A surface crowded with glutamates and aspartates is a difficult one to bind, because carboxylates are well solvated and give up their water reluctantly. This site on a universal stress protein posed that problem, with acidic helices and loops surrounding a few nonpolar side chains. The binder was a nanobody of 125 residues, numbered here sequentially along the chain, not by an antibody scheme. All structures and binding outcomes came from computation, and none was measured.

Target sequence: MSLDTVLVAVGETDEDRIDALARTAADIAGPAGATVKLAHVFSKEGYRETRQALDFDRDAEVTPDVVAKRYVTIRELGDAMTDAGIEFTYHGAVGQEGETIVRLAEEFEADLVVVGGRKRSPTGKAVFGSTAQEVILNAPCPVTFVRGE

Starting nanobody: EVQLVESGGGLVQPGGSLRLSCAASGFNFSLNTLAWFRQAPGKEREGVSGIEILDSITYYADSVKGRFTISSDNAKNTVYLQMNSLRPEDTAVYYCARLKVVIIKGLPPSLVAYWGKGTLVTVSS

Modelled complex:
Amino acid sequence: MSLDTVLVAVGETDEDRIDALARTAADIAGPAGATVKLAHVFSKEGYRETRQALDFDRDAEVTPDVVAKRYVTIRELGDAMTDAGIEFTYHGAVGQEGETIVRLAEEFEADLVVVGGRKRSPTGKAVFGSTAQEVILNAPCPVTFVRGE
Amino acid sequence: EVQLVESGGGLVQPGGSLRLSCAASGFNFSLNTLAWFRQAPGKEREGVSGIEILDSITYYADSVKGRFTISSDNAKNTVYLQMNSLRPEDTAVYYCARLKVVIIKGLPPSLVAYWGKGTLVTVSS
Repeated sequence: MSLDTVLVAVGETDEDRIDALARTAADIAGPAGATVKLAHVFSKEGYRETRQALDFDRDAEVTPDVVAKRYVTIRELGDAMTDAGIEFTYHGAVGQEGETIVRLAEEFEADLVVVGGRKRSPTGKAVFGSTAQEVILNAPCPVTFVRGE
Repeated sequence: EVQLVESGGGLVQPGGSLRLSCAASGFNFSLNTLAWFRQAPGKEREGVSGIEILDSITYYADSVKGRFTISSDNAKNTVYLQMNSLRPEDTAVYYCARLKVVIIKGLPPSLVAYWGKGTLVTVSS
């Protein structure tokens, strides 16, 4: 079994762990010679609002991929992959975060999914949020969680 | 660690000028869009001006066009807001903000990734 494709999925609240996501992805994909799929997952409302705020040409075809490329998180991940010499592509997708990550993993035939975890509360009551549970239970491949600093 | 440190607020008479500064650290300054928002007493935060650092692409709310100028000094990782011809309605806490996206034509607060702590500007005779 080879590790050919790594999906790195980020959502709207992963800004504080981009460095950790990048390091994890590079540390795994680099030695394996894998390609990285960088995906930003939008909620429906977040996607609509972002499109309205961005300065697109009137006649331009605007897809989730185009909107994702305007996100600082995706651009920083891409720069990190470039600096590490790792091949990658940018992607955007709209939907419920967990279900969308699972769908992307299936579509890309990912061998590994890398995602951020939002569980950090000292209360510790919920080790995994609904996104994490959906991905762990339903992804077609292993999942790596990256905690924020 | 992301930090946005505002300075330059104060009391000024109508018609006067102030320059706000926002010193940024903990992220790649040139790859980002920084913006100023303000919140007057009893009102919601509103976008004032933004700058996409790499290409110096700027945005201004209609209420401040012609009076305010946003700029950056990339060597100092600092964004400035020059405020001229100040009016009493410009009185607010001004917040520096790092946006989630680059290249903008509007400044909804929902696109803010990180807020500064704010600096008070009071325009009063």

In the starting model, CDR3 provided most of the interface. Its Lys100 and Val102 made backbone hydrogen bonds with target Val72 and Arg70, Val101 rested against target Leu54 and Tyr71, and Arg98 formed a salt bridge with target Glu76. Each design was made from the best so far, the incumbent, and compared with it. All substitutions were in the nanobody.

The first design combined Asn32 to Asp, Lys105 to Arg and Ser110 to Tyr, and predicted affinity decreased sharply. Originally, Asn32 grazed target Val72 and Glu76, Lys105 lay against target Asp55, and Ser110 was just within reach of target Glu49. The variant could not be placed reliably. A new carboxylate beside Glu76 may have been repelled, but no substitution was isolated.

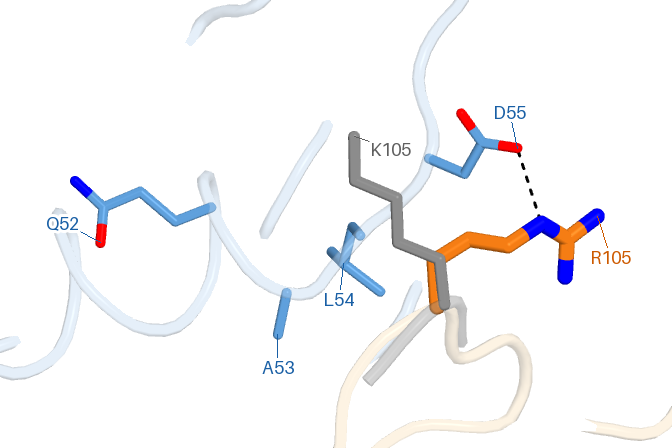
Lys105 to Arg near target Gln52, Ala53, Leu54 and Asp55, with the old side chain gray, the new one orange and target residues blue. Only one of the repeated predictions is pictured each time, with dashes for its possible hydrogen bonds; the text goes by what most predictions agree on, which may be fewer bonds.

Val101 to Phe, Val102 to Trp and Pro108 to Lys were together predicted to destabilize the complex. The valines had covered target Leu54, Tyr71, Arg70 and Arg75, while the proline sat on target Ala53. The new binding mode was uncertain, leaving crowding by the aromatic rings and loss of proline's rigidity as possibilities only.

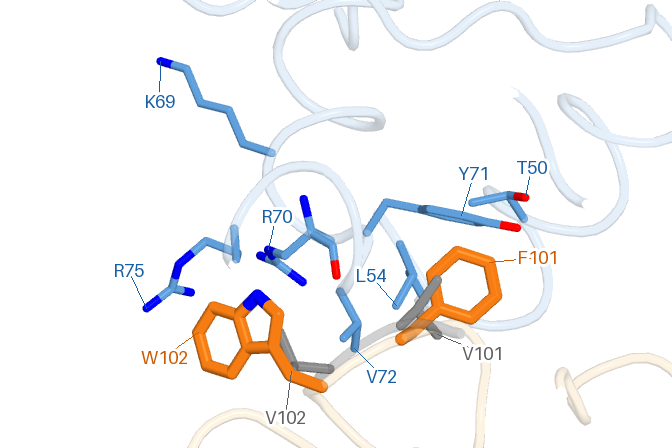
Val101 to Phe and Val102 to Trp, with target Leu54, Arg70, Tyr71 and Arg75.

For Leu31 to Ile, Asn32 to Lys and Leu111 to Val, the predicted effect was strongly negative. The leucines had touched target Asp79 and Ala53, respectively, and their β-branched replacements may have fitted less well. Lysine near target Glu76 might have seemed complementary, but there was no dependable model in which to check it.

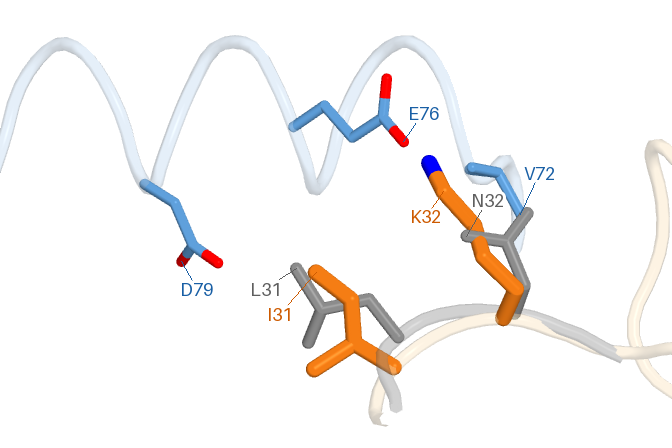
Leu31 to Ile and Asn32 to Lys, overlaid on the earlier design's pose beside target Val72, Glu76 and Asp79.

Leu99 to Lys alone produced a large decrease in predicted affinity, and the binder's placement became uncertain. The leucine had only brushed target Val72, so direct contacts explained little. It may have supported the shape of CDR3 in a way that a charged side chain could not.

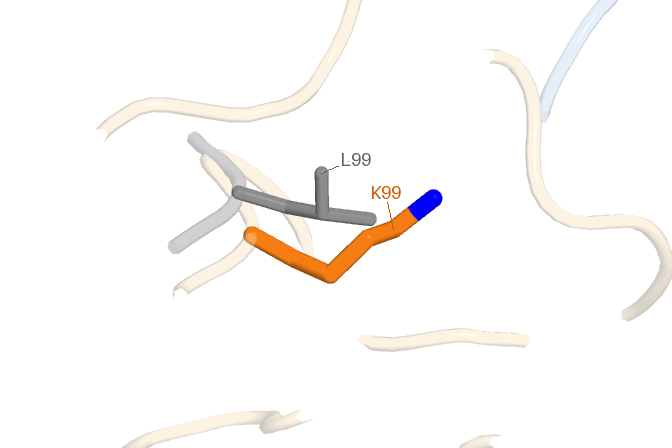
Leu99 to Lys, with no target residue near enough to be drawn.

With Lys100 to Arg, Ile103 to Gly and Ile104 to Asn, predicted affinity increased greatly. Arg100 kept the lysine's contacts with target Tyr71 and Val72 and added a salt bridge to target Glu15. Where Ile103 had made only glancing contacts, the Gly103 backbone hydrogen-bonded to target Asp55 and Arg70, plausibly because glycine allowed a closer approach. Position 104 stayed peripheral. The individual contributions were unresolved, and all three substitutions passed into the new incumbent.

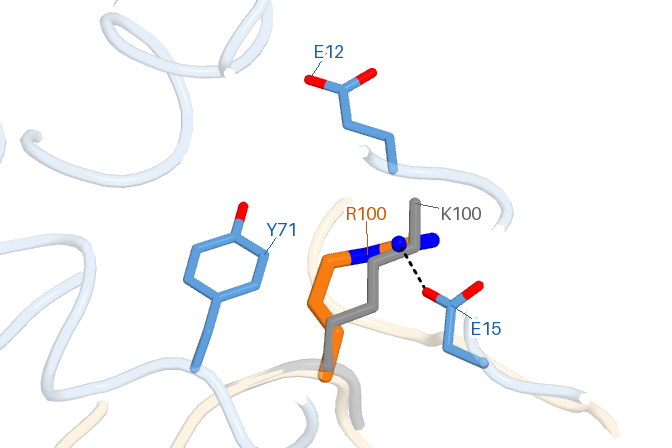
Lys100 to Arg, with target Glu12, Glu15 and Tyr71.

Ser30 to Arg, in CDR1, was predicted to stabilize the complex. The serine had no persistent partner, whereas arginine reached target Asp79 and formed a salt bridge. That pairing probably explained the gain, which came even though binder Pro108 lost contact with target Ala53. Arg30 was carried forward.

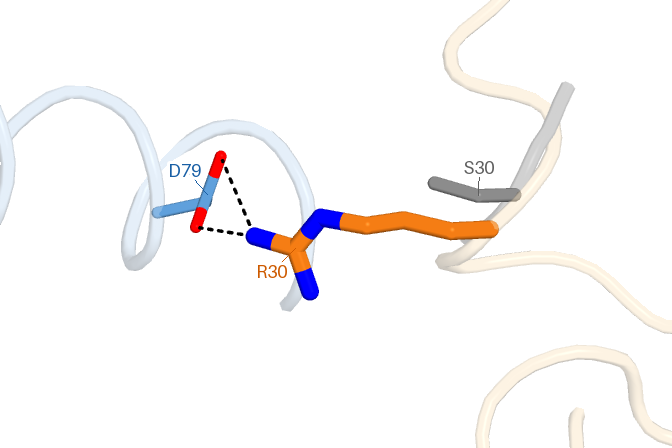
Ser30 to Arg beside target Asp79.

Next came Asn28 to Lys, Leu34 to Ile and Gly106 to Thr, and the predicted effect was positive. Lys28 preserved the asparagine's contact with target Glu76 and added a salt bridge to target Asp79, while position 34 remained outside the interface. Thr106 turned a faint contact with target Ala53 into a backbone hydrogen bond. Binder Pro108 returned to Ala53, though binder Lys105 lost its packing there and its hydrogen bond to the backbone of target Gln52. Either the added charge or the resettled loop could have helped, and this design became the incumbent.

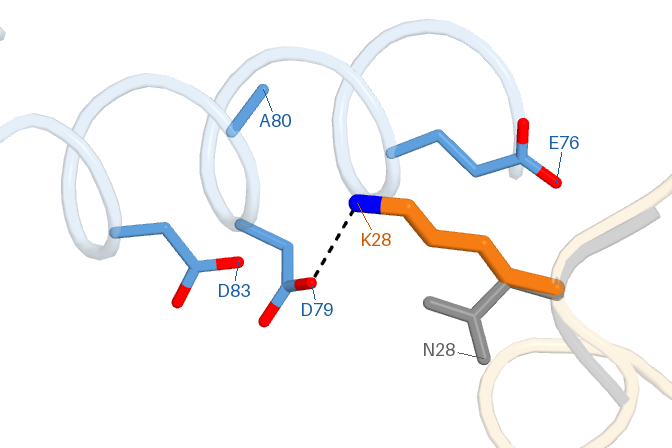
Asn28 to Lys, with target Glu76, Asp79, Ala80 and Asp83.

Asn32 to Leu decreased predicted affinity. In the incumbent, the asparagine lay against target Val72 and hydrogen-bonded to target Glu76, but leucine only skimmed them. Although similar in size, leucine has no side-chain donor for a carboxylate, which suggested that the amide mattered here.

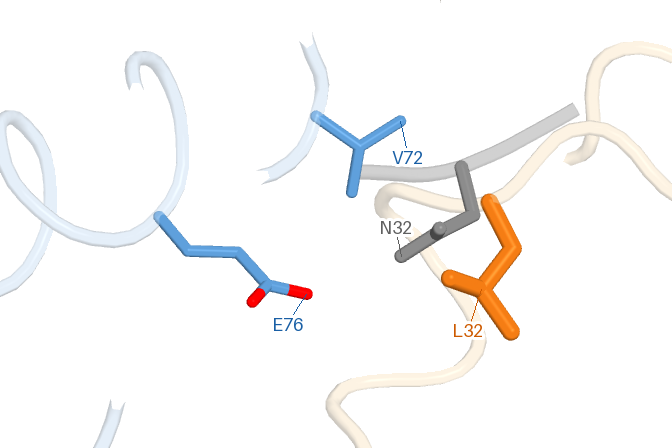
Asn32 to Leu, with target Val72 and Glu76.

Arg100 to Gln, Val102 to Trp and Ser110 to Arg had a negative predicted effect. Glutamine gave up the salt bridges that Arg100 by then made with target Glu12 and Glu15. Trp102 retained the valine's contacts and added a hydrogen bond to the backbone of target Lys69, and Arg110 paired with target Glu12 and Glu49. In CDR1, however, Arg30 lost its salt bridge and Asn32 its packing on target Val72. The new contacts apparently did not repay the losses.

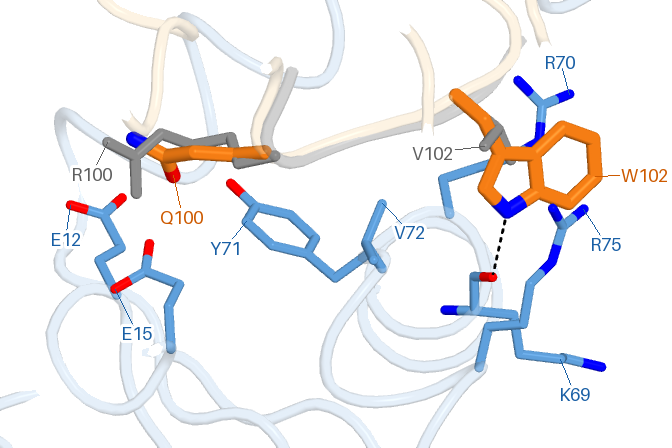
Arg100 to Gln and Val102 to Trp, with target Glu12, Glu15, Lys69, Arg70, Tyr71 and Arg75.

The combination of Leu31 to Ile, Leu99 to Phe and Arg100 to Gln was predicted to destabilize the complex severely. Leu31 had lain across target Glu76 and Asp79, with its backbone hydrogen-bonded to target Arg75, and isoleucine kept only the Glu76 contact. Phe99 stayed marginal, and Gln100 again made no salt bridge. Binder Arg30 and Asn32 also lost their polar contacts, suggesting that CDR1 had been unseated.

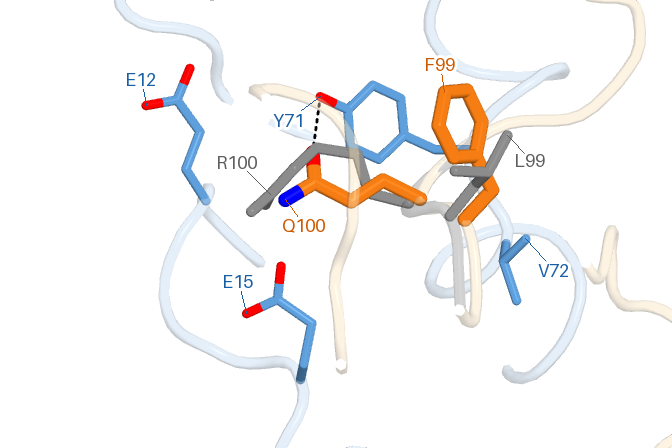
Arg100 to Gln and Leu99 to Phe, with target Glu12, Glu15, Tyr71 and Val72.

After Leu31 to Phe, Glu52 to Val and Arg100 to Tyr, predicted affinity fell steeply. Phe31 touched only target Asp79, binder position 52 stayed clear of the target, and Tyr100 replaced the arginine's ion pairs with packing against target Glu12. Binder Lys28 switched from target Asp79 to Asp19, and binder Arg98 from target Glu76 to Glu15. This exchange of partners suggested a shifted, less favorable fit.

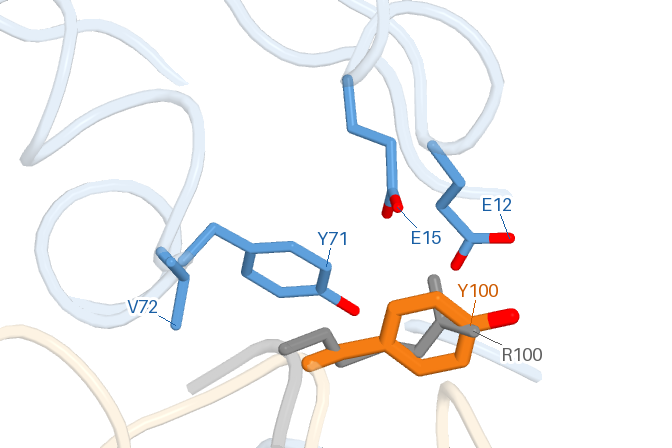
Arg100 to Tyr, with target Glu12, Glu15, Tyr71 and Val72.

Lys28 to Asn, Arg100 to Met and Asn104 to Val left predicted affinity essentially unchanged, so the incumbent stayed. Met100 kept the contacts with target Tyr71 and Val72, and Val104 was as peripheral as the asparagine. Yet the salt bridges from binder positions 28, 30 and 100 disappeared, along with the Asn32 hydrogen bond and Leu31's contact with target Asp79. The contacts did not explain this tolerance, which cautioned against treating any of those interactions as indispensable.

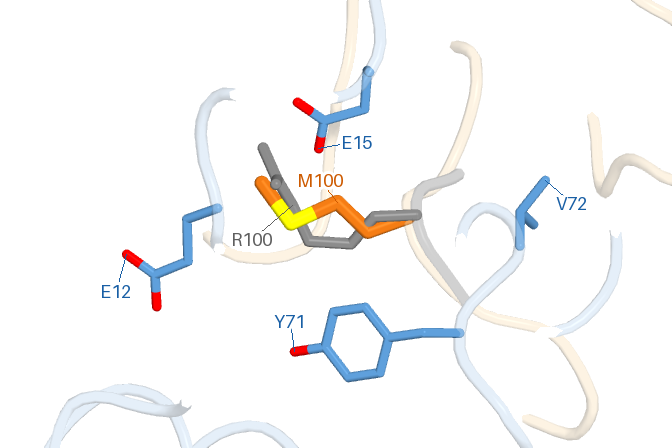
Arg100 to Met, with target Glu12, Glu15, Tyr71 and Val72.

Arg100 to Ala, made alone, lowered predicted affinity. Alanine still touched target Tyr71 and kept the backbone bond to target Val72, but the salt bridges went, and binder Leu111 left target Ala53. Since methionine had been tolerated, albeit with other substitutions, lost side-chain length may have mattered more than lost charge.

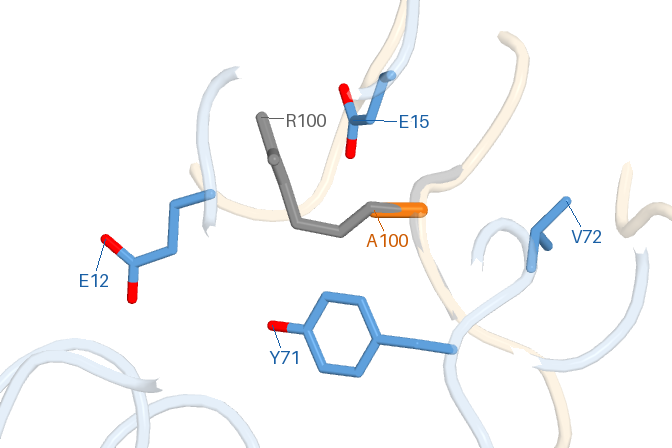
Arg100 to Ala, with target Glu12, Glu15, Tyr71 and Val72.

Pro108 to Ile, Ser110 to Asp and Leu111 to Gly were predicted to be highly destabilizing. Pro108 and Leu111 had both rested on target Ala53, and none of the replacements held on to the target. Binder Val101 and Thr106 gained packing, but Val102 lost its packing on target Arg70. Uncovering Ala53, loosening the loop and putting a carboxylate near target Glu49 could each have contributed.

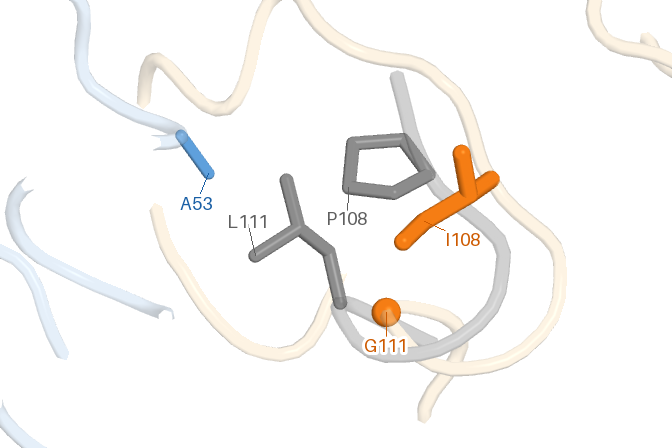
Leu111 to Gly and Pro108 to Ile near target Ala53.

Leu31 to Asn, Leu99 to Trp and Ala113 to His brought a large drop in predicted affinity. Asn31 hydrogen-bonded to target Asp79 but gave up the leucine's packing and its backbone bond to target Arg75, while binder Lys28 and Arg30 both lost Asp79. Trp99 barely reached target Val72, and His113 kept the alanine's contact with target Glu15 and added a hydrogen bond to target Asp16. Every design replacing Leu31 had fared much worse, although none changed it alone.

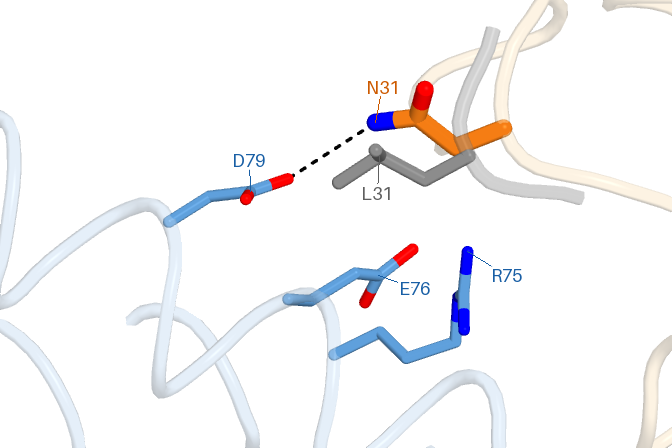
Leu31 to Asn, with target Arg75, Glu76 and Asp79.

For Arg100 to Lys, the predicted effect was about neutral, and arginine was retained. Lysine kept the contacts with target Tyr71 and Val72 without salt bridges to target Glu12 or Glu15, and binder Leu111 again left target Ala53. These were the same contacts that alanine had shown, so the difference probably lay in the longer side chain. The result also suggested that the earlier gain accompanying Arg100 owed more to positions 103 and 104.

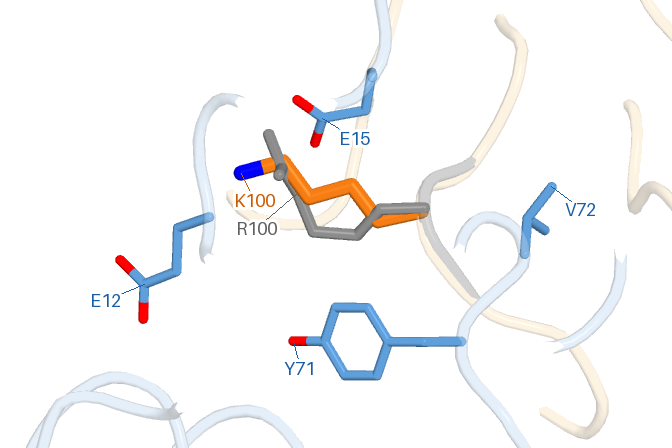
Arg100 to Lys, with target Glu12, Glu15, Tyr71 and Val72.

Phe27 to Ile, Gly103 to Ala and Ser110 to Gly decreased predicted affinity. Binder positions 27 and 110 lost their slight contacts with target Glu76 and Glu49. Ala103 kept the backbone bond to target Arg70 but not the one to target Asp55, perhaps because its methyl group restricted the loop. Binder Arg100 gained hydrogen bonds to target Thr50 and Tyr71, but binder Asn32 lost its contacts and Arg98 traded target Glu76 for Glu15, so the cause remained ambiguous.

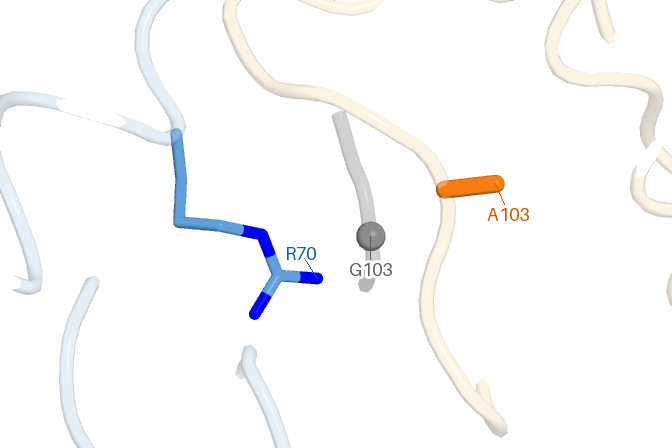
Gly103 to Ala beside target Arg70.

The best design overall carried Asn28 to Lys, Ser30 to Arg, Leu34 to Ile, Lys100 to Arg, Ile103 to Gly, Ile104 to Asn and Gly106 to Thr. Its predicted affinity was far above that of the starting nanobody, and its interface was modelled with confidence.

Final nanobody: EVQLVESGGGLVQPGGSLRLSCAASGFKFRLNTIAWFRQAPGKEREGVSGIEILDSITYYADSVKGRFTISSDNAKNTVYLQMNSLRPEDTAVYYCARLRVVGNKTLPPSLVAYWGKGTLVTVSS

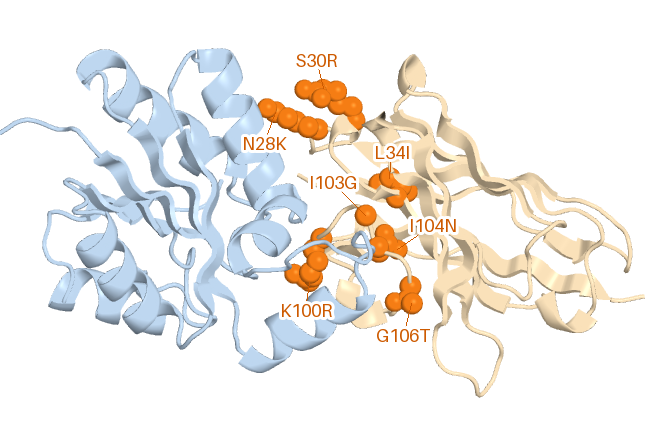
The whole final complex, with the target pale blue, the binder pale orange and side chains that differ from the start as orange spheres.

The predictions favored a CDR3 that met the target backbone to backbone, with binder positions 100 and 102 bonded to target Val72 and Arg70, Gly103 to target Asp55, and positions 105 and 106 to target Ala53. Around these bonds they favored moderate nonpolar side chains: valines at 101 and 102, and Pro108 and Leu111 over target Ala53, although these were varied only in groups. Binder position 100 appeared to need a long, flexible side chain beside target Tyr71, with arginine and lysine about equivalent.

Along the target's acidic helix, the predictions favored binder Arg30 facing Asp79, the amide of Asn32 and the charge of Arg98 facing Glu76, and Leu31 lying across both acids. Support for Lys28 was weaker. The clearest substitutions to avoid were lysine at 99, leucine at 32 and alanine at 100. Designs that added aspartates near the target's carboxylates, replaced Leu31 or put bulky aromatics into CDR3 were also disfavored, though always in combination with other changes.